# Reshaping a nanobody against a RelE/ParE family toxin

The target is a type II toxin-antitoxin system RelE/ParE family toxin from Maricaulis: MSRPLVQQKAADADLLAAVDYYVLEAGEPVALRFVEAFGAACNHIAEWPETGSSRFGADLGLPGLRHWRIEGFPYAVFYIAHADQIDIWRVLHLGSDIPAWMIDP

The starting binder is a 126-residue nanobody: QVQLQESGGGLVMTGGSLRLSCAVSGRTLLVMDIAWFRQAPGKEREFVSGMKWSDGTTYSADSVKDRFTISRDKTKNTVYLQMNSLKPEDTAVYYCAASTRVIINDPGDPENYNYWGQGTQVTVSS

Folding the sequences together gives this model.
């Protein structure tokens, strides 16, 4: 049985902001596609948590930090897999200053 | 954010029926799951019935699964709870709850839901 995902408040806020952005800039059909792709990314993480990139973990002093891209969009889900749960930390634009966002959400 | 407003509660005789409504507004694109919970006086809030927003998959607590049905009207962003064969033990405040988070396990855990309505009272008399 897959470990539960525990979505942090910062990730909730990130998701809200991205959806609002796509509604305004591209319309509701694109925003819906983003939400569906986010859900698919979370399902992948729950089943295959070890497959996400660990690119930023060492630089941020956050061992275990991984990310998995949201297909079709320049966003990724950032997470840490623990023995009993997977923490969904952030949903960030990959062109952004990832270290800055991880410290001050 | 997401706002939820319940309606349709009231007083009903044992064996009767009620239909509760939950109007969902705000950033409705973010809703991934929706569920009904209930809380009787002096008891903890308990899961009644839920629905995965994307595909309409439903799940219900064993105590109500043969009597209560959850459904939705996509055109009105409204979720319903049809309650049949009501019993005095169904008396409670009924809450609509929504999650903007992916629920992998345990859709009956209230911690999975980050938006809640104000509740509507259902009273079943003998």
């Amino acid at each position: 049985m897959s470990r539960p995902l525990v979505q942090q408040k910062a990730a909730d806020a990130d998701l809200l902001a991205a959806v609002d952005y796509y509604v305004l800039e591209a319309g509701e059909p694109v925003a819906l596609r983003f939400v569906e792709a986010f859900g698919a990314a979370c399902n992948h993480i729950a089943e295959w948590p070890e497959t996400g990139s660990s690119r930023f973990g060492a630089d941020l002093g956050l061992p275990g930090l991984r990310h998995w891209r949201i297909e079709g969009f320049p966003y990724a889900v950032f997470y840490i897999a623990h023995a009993d749960q997977i923490d969904i930390w952030r949903v960030l634009h990959l062109g952004s200053d990832i270290p800055a966002w991880m410290i001050d959400p | 954010q997401v706002q939820l407003q319940e309606s349709g509660g009231g007083l009903v005789m044992t064996g009767g029926s009620l239909r509760l409504s939950c109007a969902v507004s705000g950033r409705t694109l973010l809703v991934m799951d929706i569920a009904w919970f209930r809380q009787a006086p002096g008891k903890e809030r308990e899961f009644v019935s839920g629905m995965k927003w994307s595909d309409g998959t439903t799940y219900s607590a064993d105590s109500v699964k043969d009597r209560f049905t959850i459904s939705r009207d996509k055109t009105k962003n409204t979720v319903y709870l049809q309650m049949n064969s009501l019993k005095p033990e169904d008396t409670a405040v009924y809450y609509c709850a929504a999650s903007t988070r992916v629920i992998i396990n345990d859709p009956g855990d209230p911690e999975n839901y980050n938006y809640w309505g104000q509740g509507t009272q259902v009273t079943v008399s003998s």

The site spans the target's N-terminal segment and a largely hydrophobic helical surface edged with acidic residues. From the nanobody's CDR1 loop, Leu29, Leu30 and Met32 lie against the helices, while Arg27 forms a salt bridge with the target's Asp20. From CDR3, Arg101 pairs with the target's Asp12, and Val102, Ile104 and Asn105 reach toward its Cys42 and N-terminus.

Every structure here is a computational estimate, as is every gain, loss or tie. Residues are numbered sequentially along each chain, without an antibody scheme. Each trial changes the binder and is compared with the working design, the best so far.

## 1. What happens with glutamate in place of Arg27, proline in place of Leu30, leucine in place of Arg101 and methionine in place of Val102?

The variant ranks far worse and has no reliable pose. It gives up both arginines that pair with target aspartates, and Leu30's packing on the target's Leu15, Leu16 and Val19 is also at stake. No single change can be blamed.

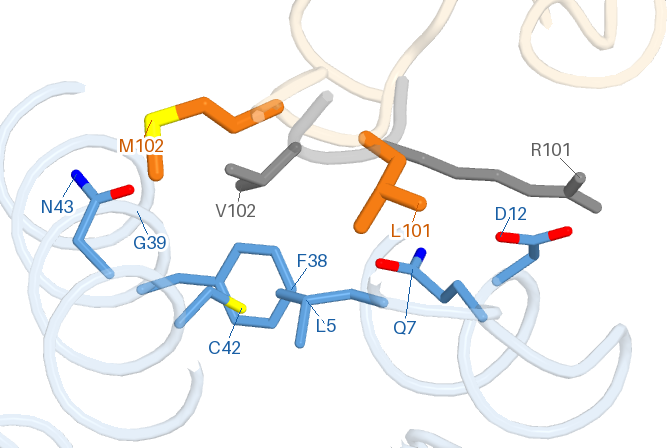
Methionine 102 and leucine 101 are overlaid on the earlier pose near the target's Asp12 and Cys42, with old side chains gray, new ones orange and target residues blue. Throughout, dashed lines are the polar contacts of just the one model drawn; the description keeps to bonds found in a majority of the models.

## 2. How does arginine do in place of Leu29?

It ranks far worse, with no dependable placement on the target. Leu29 packs against the target's Glu28 and Leu32, but what the longer, charged side chain does there remains unclear.

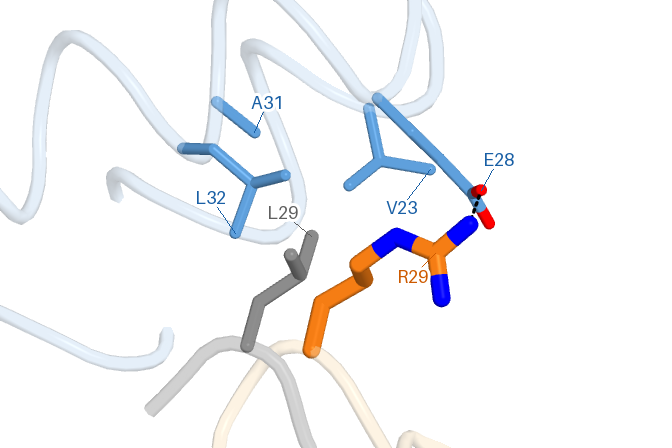
Arginine replaces Leu29 near the target's Glu28 and Leu32.

## 3. What about serine in place of Val102?

This ranks far worse, and the pose becomes uncertain. Valine rests on the target's Cys42, a nonpolar contact that a small, polar serine probably cannot maintain.

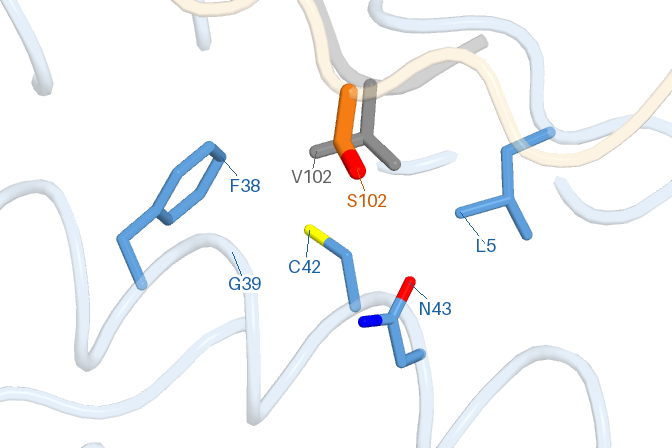
Serine replaces Val102 near the target's Phe38 and Cys42.

## 4. What comes of methionine in place of Leu29, serine in place of Thr100, leucine in place of Arg101 and arginine in place of Asn105?

Together they rank far worse, leaving no trustworthy pose. Leucine cannot reproduce Arg101's salt bridge to the target's Asp12, and Asn105's hydrogen bond to the target's Ser2 backbone is at risk. Either could matter, as could the other two changes.

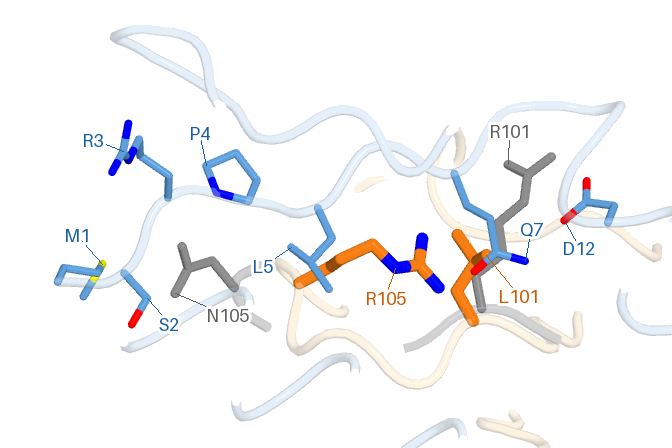
Arginine 105 and leucine 101 are overlaid on the earlier pose near the target's Ser2, Gln7 and Asp12.

## 5. How does tyrosine do in place of Met32?

It ranks better and enters the working design. Tyrosine keeps methionine's packing on the target's Val35 and Phe38 and adds a hydrogen bond to the Val35 backbone. A flat ring plausibly suits this hydrophobic patch. Elsewhere, the binder's Arg27 stops packing on the target's Asp20 but retains the salt bridge.

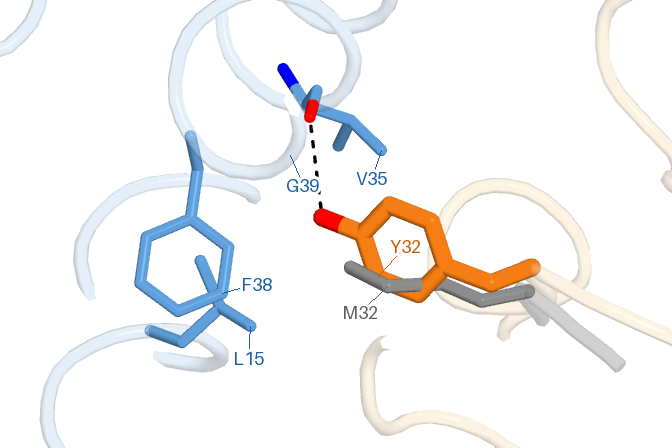
Tyrosine replaces Met32 beside the target's Val35 and Phe38.

## 6. What about methionine in place of Leu29?

The ranking is about the same, so leucine stays. Methionine keeps contact with the target's Glu28 and trades its Leu32 for Val19, Val23 and Ala31. Touching more residues brings no evident gain.

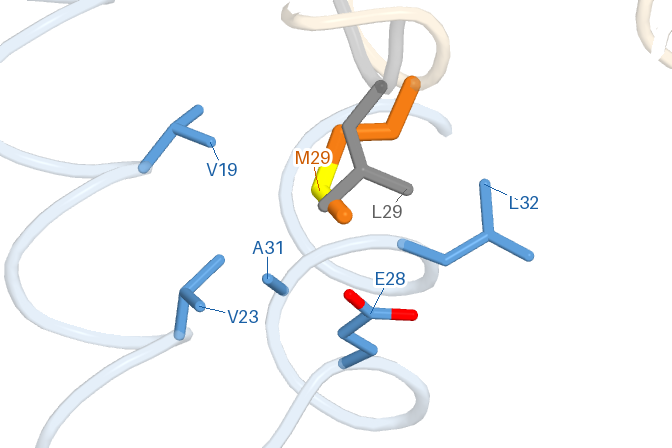
Methionine replaces Leu29 among the target's Val19, Val23, Glu28 and Ala31.

## 7. With Tyr32 present, how does arginine do in place of Leu29?

Again it ranks far worse. Leucine's fit against the target's Glu28 and Leu32 gives way to an uncertain pose, so no new contacts explain the drop.

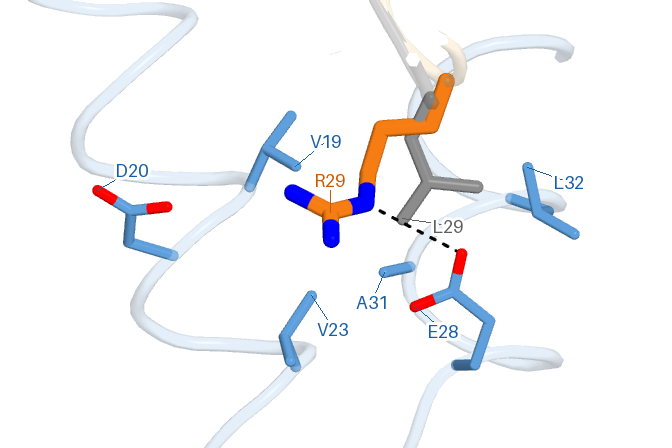
Arginine replaces Leu29 near the target's Val23, Glu28 and Leu32.

## 8. What happens with leucine in place of Tyr32?

The design ranks far worse. Leucine still reaches the target's Phe38 but loses both the packing and the hydrogen bond at Val35. Hydrophobicity alone seems insufficient without the shape to span both residues.

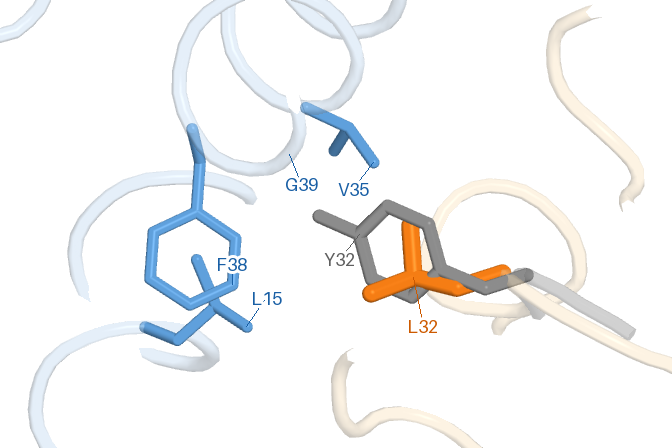
Leucine replaces Tyr32 near the target's Val35 and Phe38.

## 9. What comes of methionine in place of Leu30, lysine in place of Tyr32, arginine in place of Val102 and isoleucine in place of Asn105?

This set ranks far worse and yields no convincing pose. Two positive charges replace side chains that cover the target's Val35, Phe38 and Cys42. That is a plausible mismatch, though inseparable from the other changes.

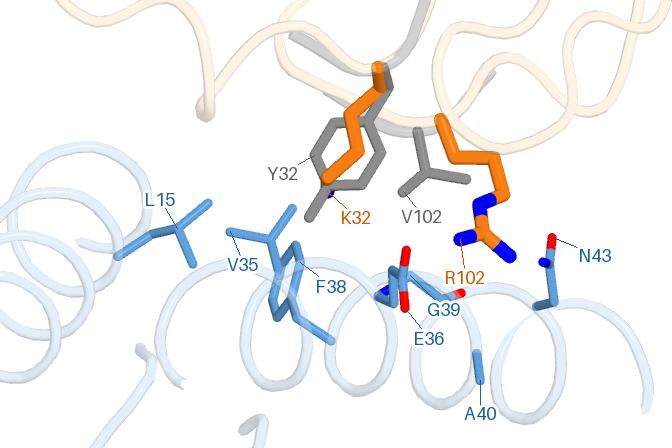
Lysine 32 and arginine 102 are overlaid on the earlier pose near the target's Val35, Phe38 and Asn43.

## 10. How does tyrosine do in place of Asn105?

It ranks worse. Asparagine packs on the target's Met1 and hydrogen-bonds to its Ser2 backbone, whereas tyrosine only leans on Pro4. A compact amide appears better matched to this exposed backbone.

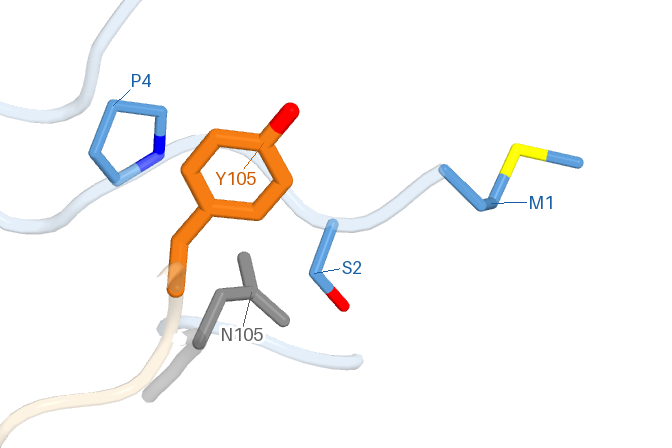
Tyrosine replaces Asn105 near the target's Met1, Ser2 and Pro4.

## 11. What about phenylalanine in place of Tyr32, tyrosine in place of both Ser54 and Ile104, and threonine in place of Ser99?

The combination ranks far worse. Phe32 keeps the packing without the hydrogen bond, Tyr54 in CDR2 newly meets the target's Leu32 and Val35, and position 99 still makes no lasting contact. Tyr104 loses isoleucine's hold on the target's Leu5 and Ala46, and Asn105 leaves the target's Met1. This loosening of CDR3 may contribute.

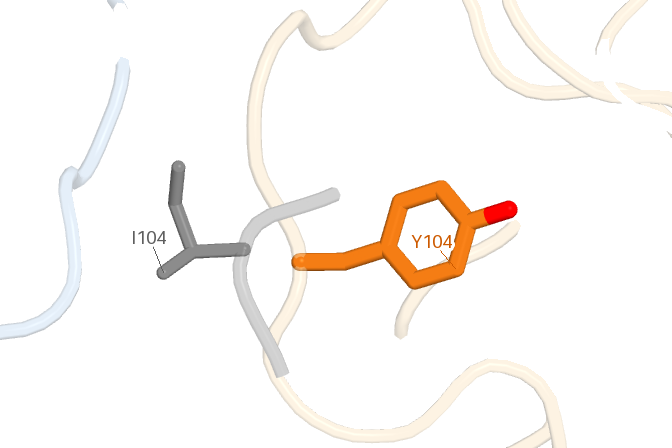
Tyrosine replaces Ile104, with the old binder overlaid on the new pose and no target residue close enough to draw.

## 12. What happens with serine in place of Thr100?

The result ranks far worse. Threonine only grazes the target's Leu15, while serine brushes its Gln7, Asp12 and Leu15, and the binder's Asn105 loses the target's Met1. These shifts hardly explain so large a drop. Threonine's branched side chain may help shape the loop.

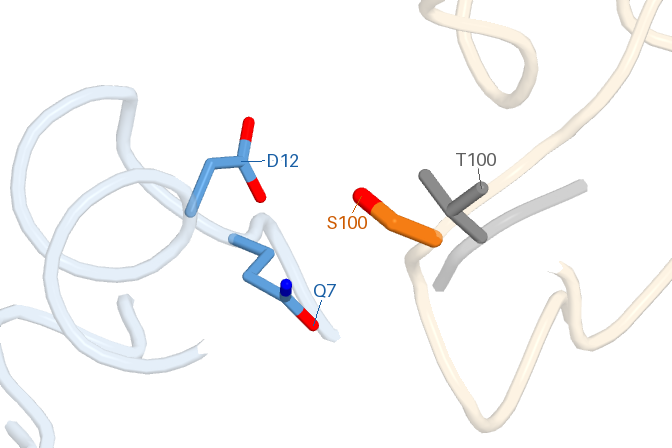
Serine replaces Thr100 near the target's Gln7 and Asp12.

## 13. What comes of phenylalanine in place of Tyr32, leucine in place of Ile103, tyrosine in place of Ile104 and glycine in place of Asp106?

These rank far worse. Phe32 again lacks the hydrogen bond, but Tyr104 now keeps the target's Leu5 and Ala46 and hydrogen-bonds to its Ser2. The binder's Asn105 shifts its packing from the target's Met1 to Pro4, while positions 103 and 106 stay off the interface. The contacts offer no clear cause.

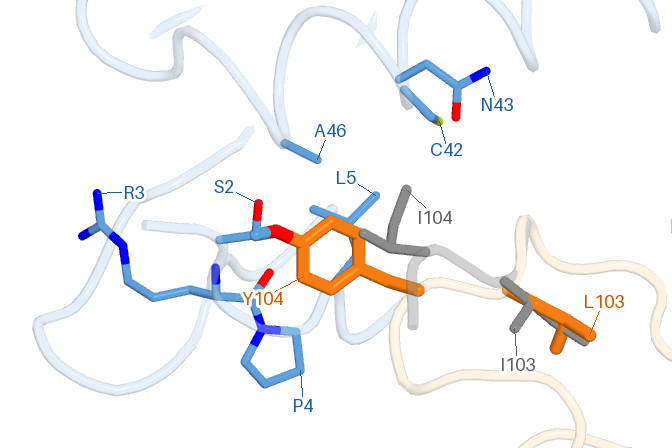
Tyrosine 104 and leucine 103 appear with the target's Ser2, Leu5 and Ala46.

## 14. How does leucine do in place of Pro107?

It ranks better and joins Tyr32 in the working design. Neither proline nor leucine steadily touches the target, although Tyr32 gains packing on the target's Gly39. The benefit is presumably indirect, perhaps from CDR3 settling differently without proline's rigid ring.

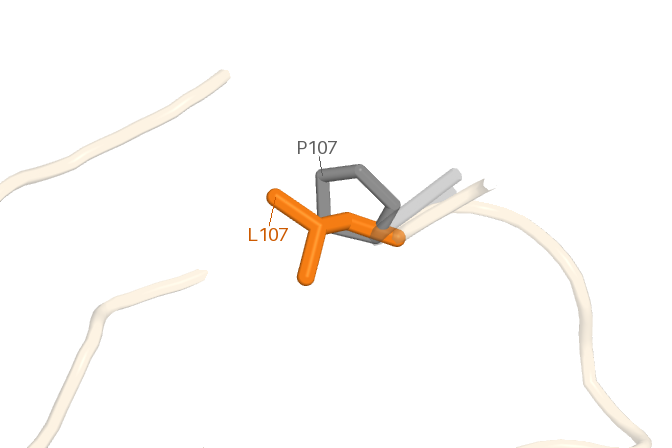
Leucine replaces Pro107, with no target residue close enough to draw.

## 15. With Leu107 present, how does arginine do in place of Leu29?

It ranks worse. This time there is a pose: arginine forms a salt bridge with the target's Glu28 and lies along Val19 and Val23, but loses the target's Leu32. The charge pair apparently does not repay the exchange here.

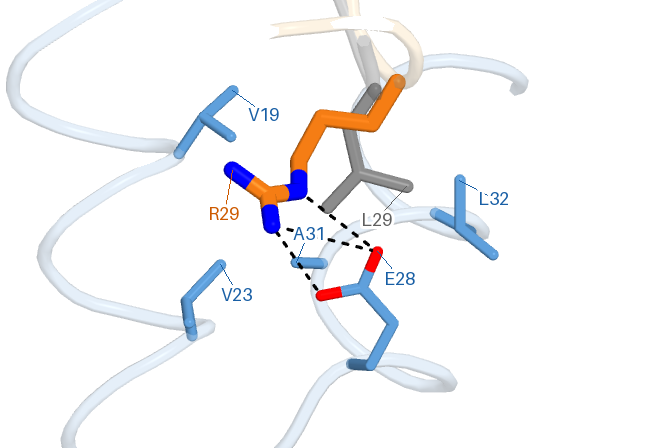
Arginine replaces Leu29 beside the target's Val19, Val23 and Glu28.

## 16. What about aspartate in place of Leu29, arginine in place of Tyr32, asparagine in place of Thr100 and glutamine in place of Arg101?

The variant ranks far worse, with no credible pose. Aspartate could repel the target's Glu28, arginine brings charge to a hydrophobic patch, and glutamine cannot form a salt bridge with the target's Asp12. Their separate effects are unknown.

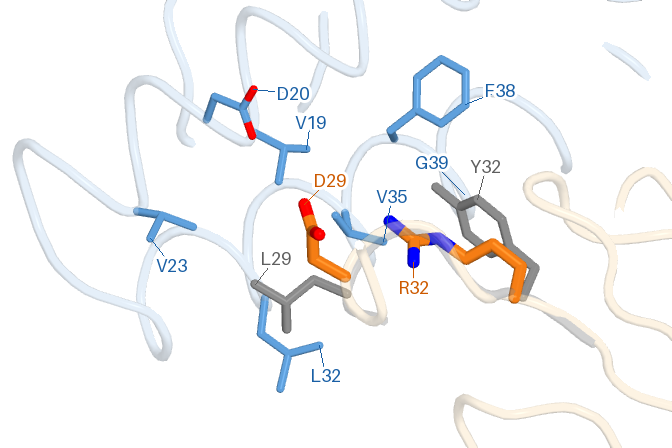
Arginine 32 and aspartate 29 are overlaid on the earlier pose near the target's Val23, Val35 and Phe38.

## 17. What happens with asparagine in place of Arg27?

The ranking barely moves, and arginine stays. Asparagine gives up the salt bridge to the target's Asp20 and only skims its Leu16, while the binder's Tyr32 loses the target's Gly39. This salt bridge therefore looks dispensable.

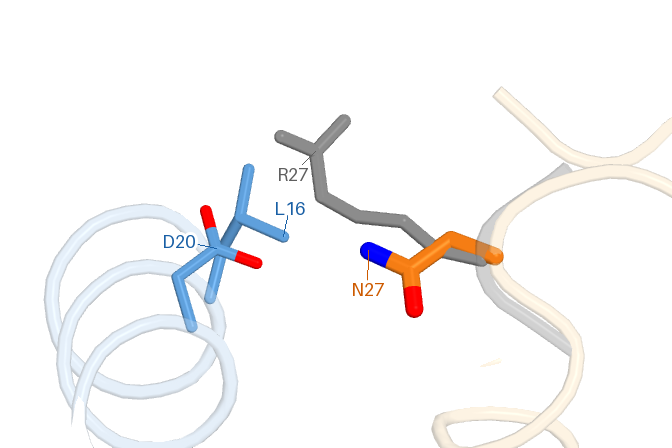
Asparagine replaces Arg27 near the target's Leu16 and Asp20.

## 18. How does tryptophan do in place of Tyr32?

It ranks far worse. Tryptophan packs on the same target residues, Val35, Phe38 and Gly39, without the backbone hydrogen bond. That loss may contribute, and the larger ring may also fit awkwardly.

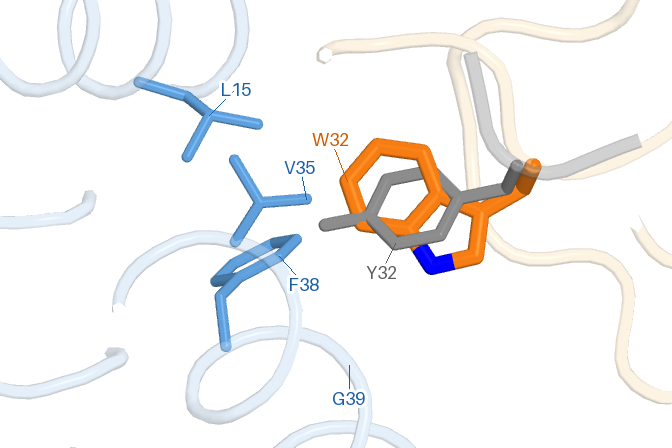
Tryptophan replaces Tyr32 beside the target's Val35, Phe38 and Gly39.

## 19. What comes of arginine in place of both Leu29 and Ser54, phenylalanine in place of Tyr32 and valine in place of Ile34?

This combination ranks better and becomes the working design. Arg29 forms a salt bridge with the target's Glu28 and packs on Val19 and Val23 while keeping the target's Leu32. Arg54 reaches the target's Glu36, which serine did not, though without a salt bridge.

Phe32 holds the target's Val35 and Phe38 but drops Gly39 and the hydrogen bond, so that bond is not essential here. Position 34 stays off the interface, and the unchanged Leu30 gains the target's Leu16 and Val35. Since arginine alone at 29 ranks worse, context evidently matters, and the credit belongs to the set.

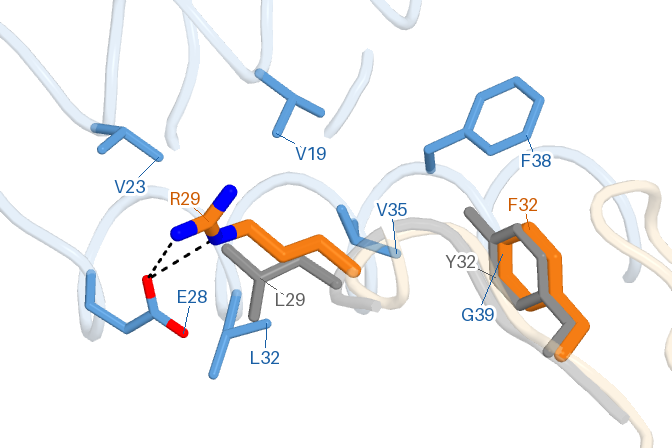
Arginine 29 and phenylalanine 32 appear with the target's Glu28, Leu32, Val35 and Phe38.

## What this target wants

The best design overall carries Arg29, Phe32, Val34, Arg54 and Leu107. It ranks far better than the start and has a confidently predicted interface: QVQLQESGGGLVMTGGSLRLSCAVSGRTRLVFDVAWFRQAPGKEREFVSGMKWRDGTTYSADSVKDRFTISRDKTKNTVYLQMNSLKPEDTAVYYCAASTRVIINDLGDPENYNYWGQGTQVTVSS

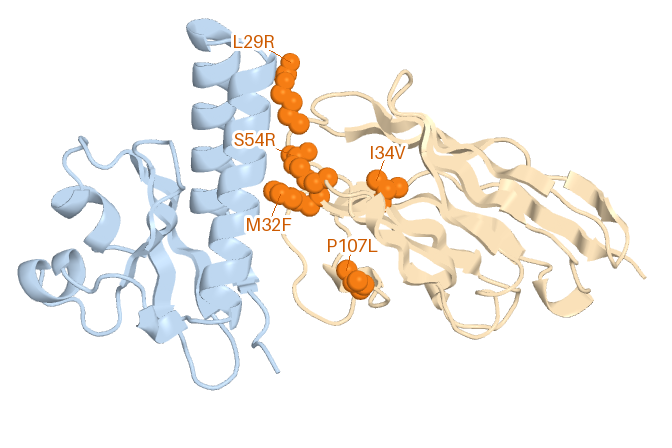
The final complex shows the target in pale blue and the binder in pale orange, with side chains that differ from the start as orange spheres.

The predictions favor a hydrophobic center with polar edges. In CDR1, binder Leu30 covers the target's Leu15, Leu16, Val19 and Val35. Position 32 does best with a single aromatic ring across the target's Val35 and Phe38: tyrosine, or phenylalanine in the final combination. Position 29 accepts leucine or methionine, while arginine is favored only alongside Phe32, Val34 and Arg54. Position 27 can spare its salt bridge.

In CDR3, they favor keeping Thr100, a nonpolar Val102 on the target's Cys42 and Asn105 at its Ser2 backbone, with leucine at 107. Arg101 on the target's Asp12 and Ile104 on its Leu5 and Ala46 also look worth keeping, though neither is changed alone.

The changes to avoid, by these predictions, are leucine or tryptophan at 32, serine at 100 or 102, tyrosine at 105 and arginine alone at 29.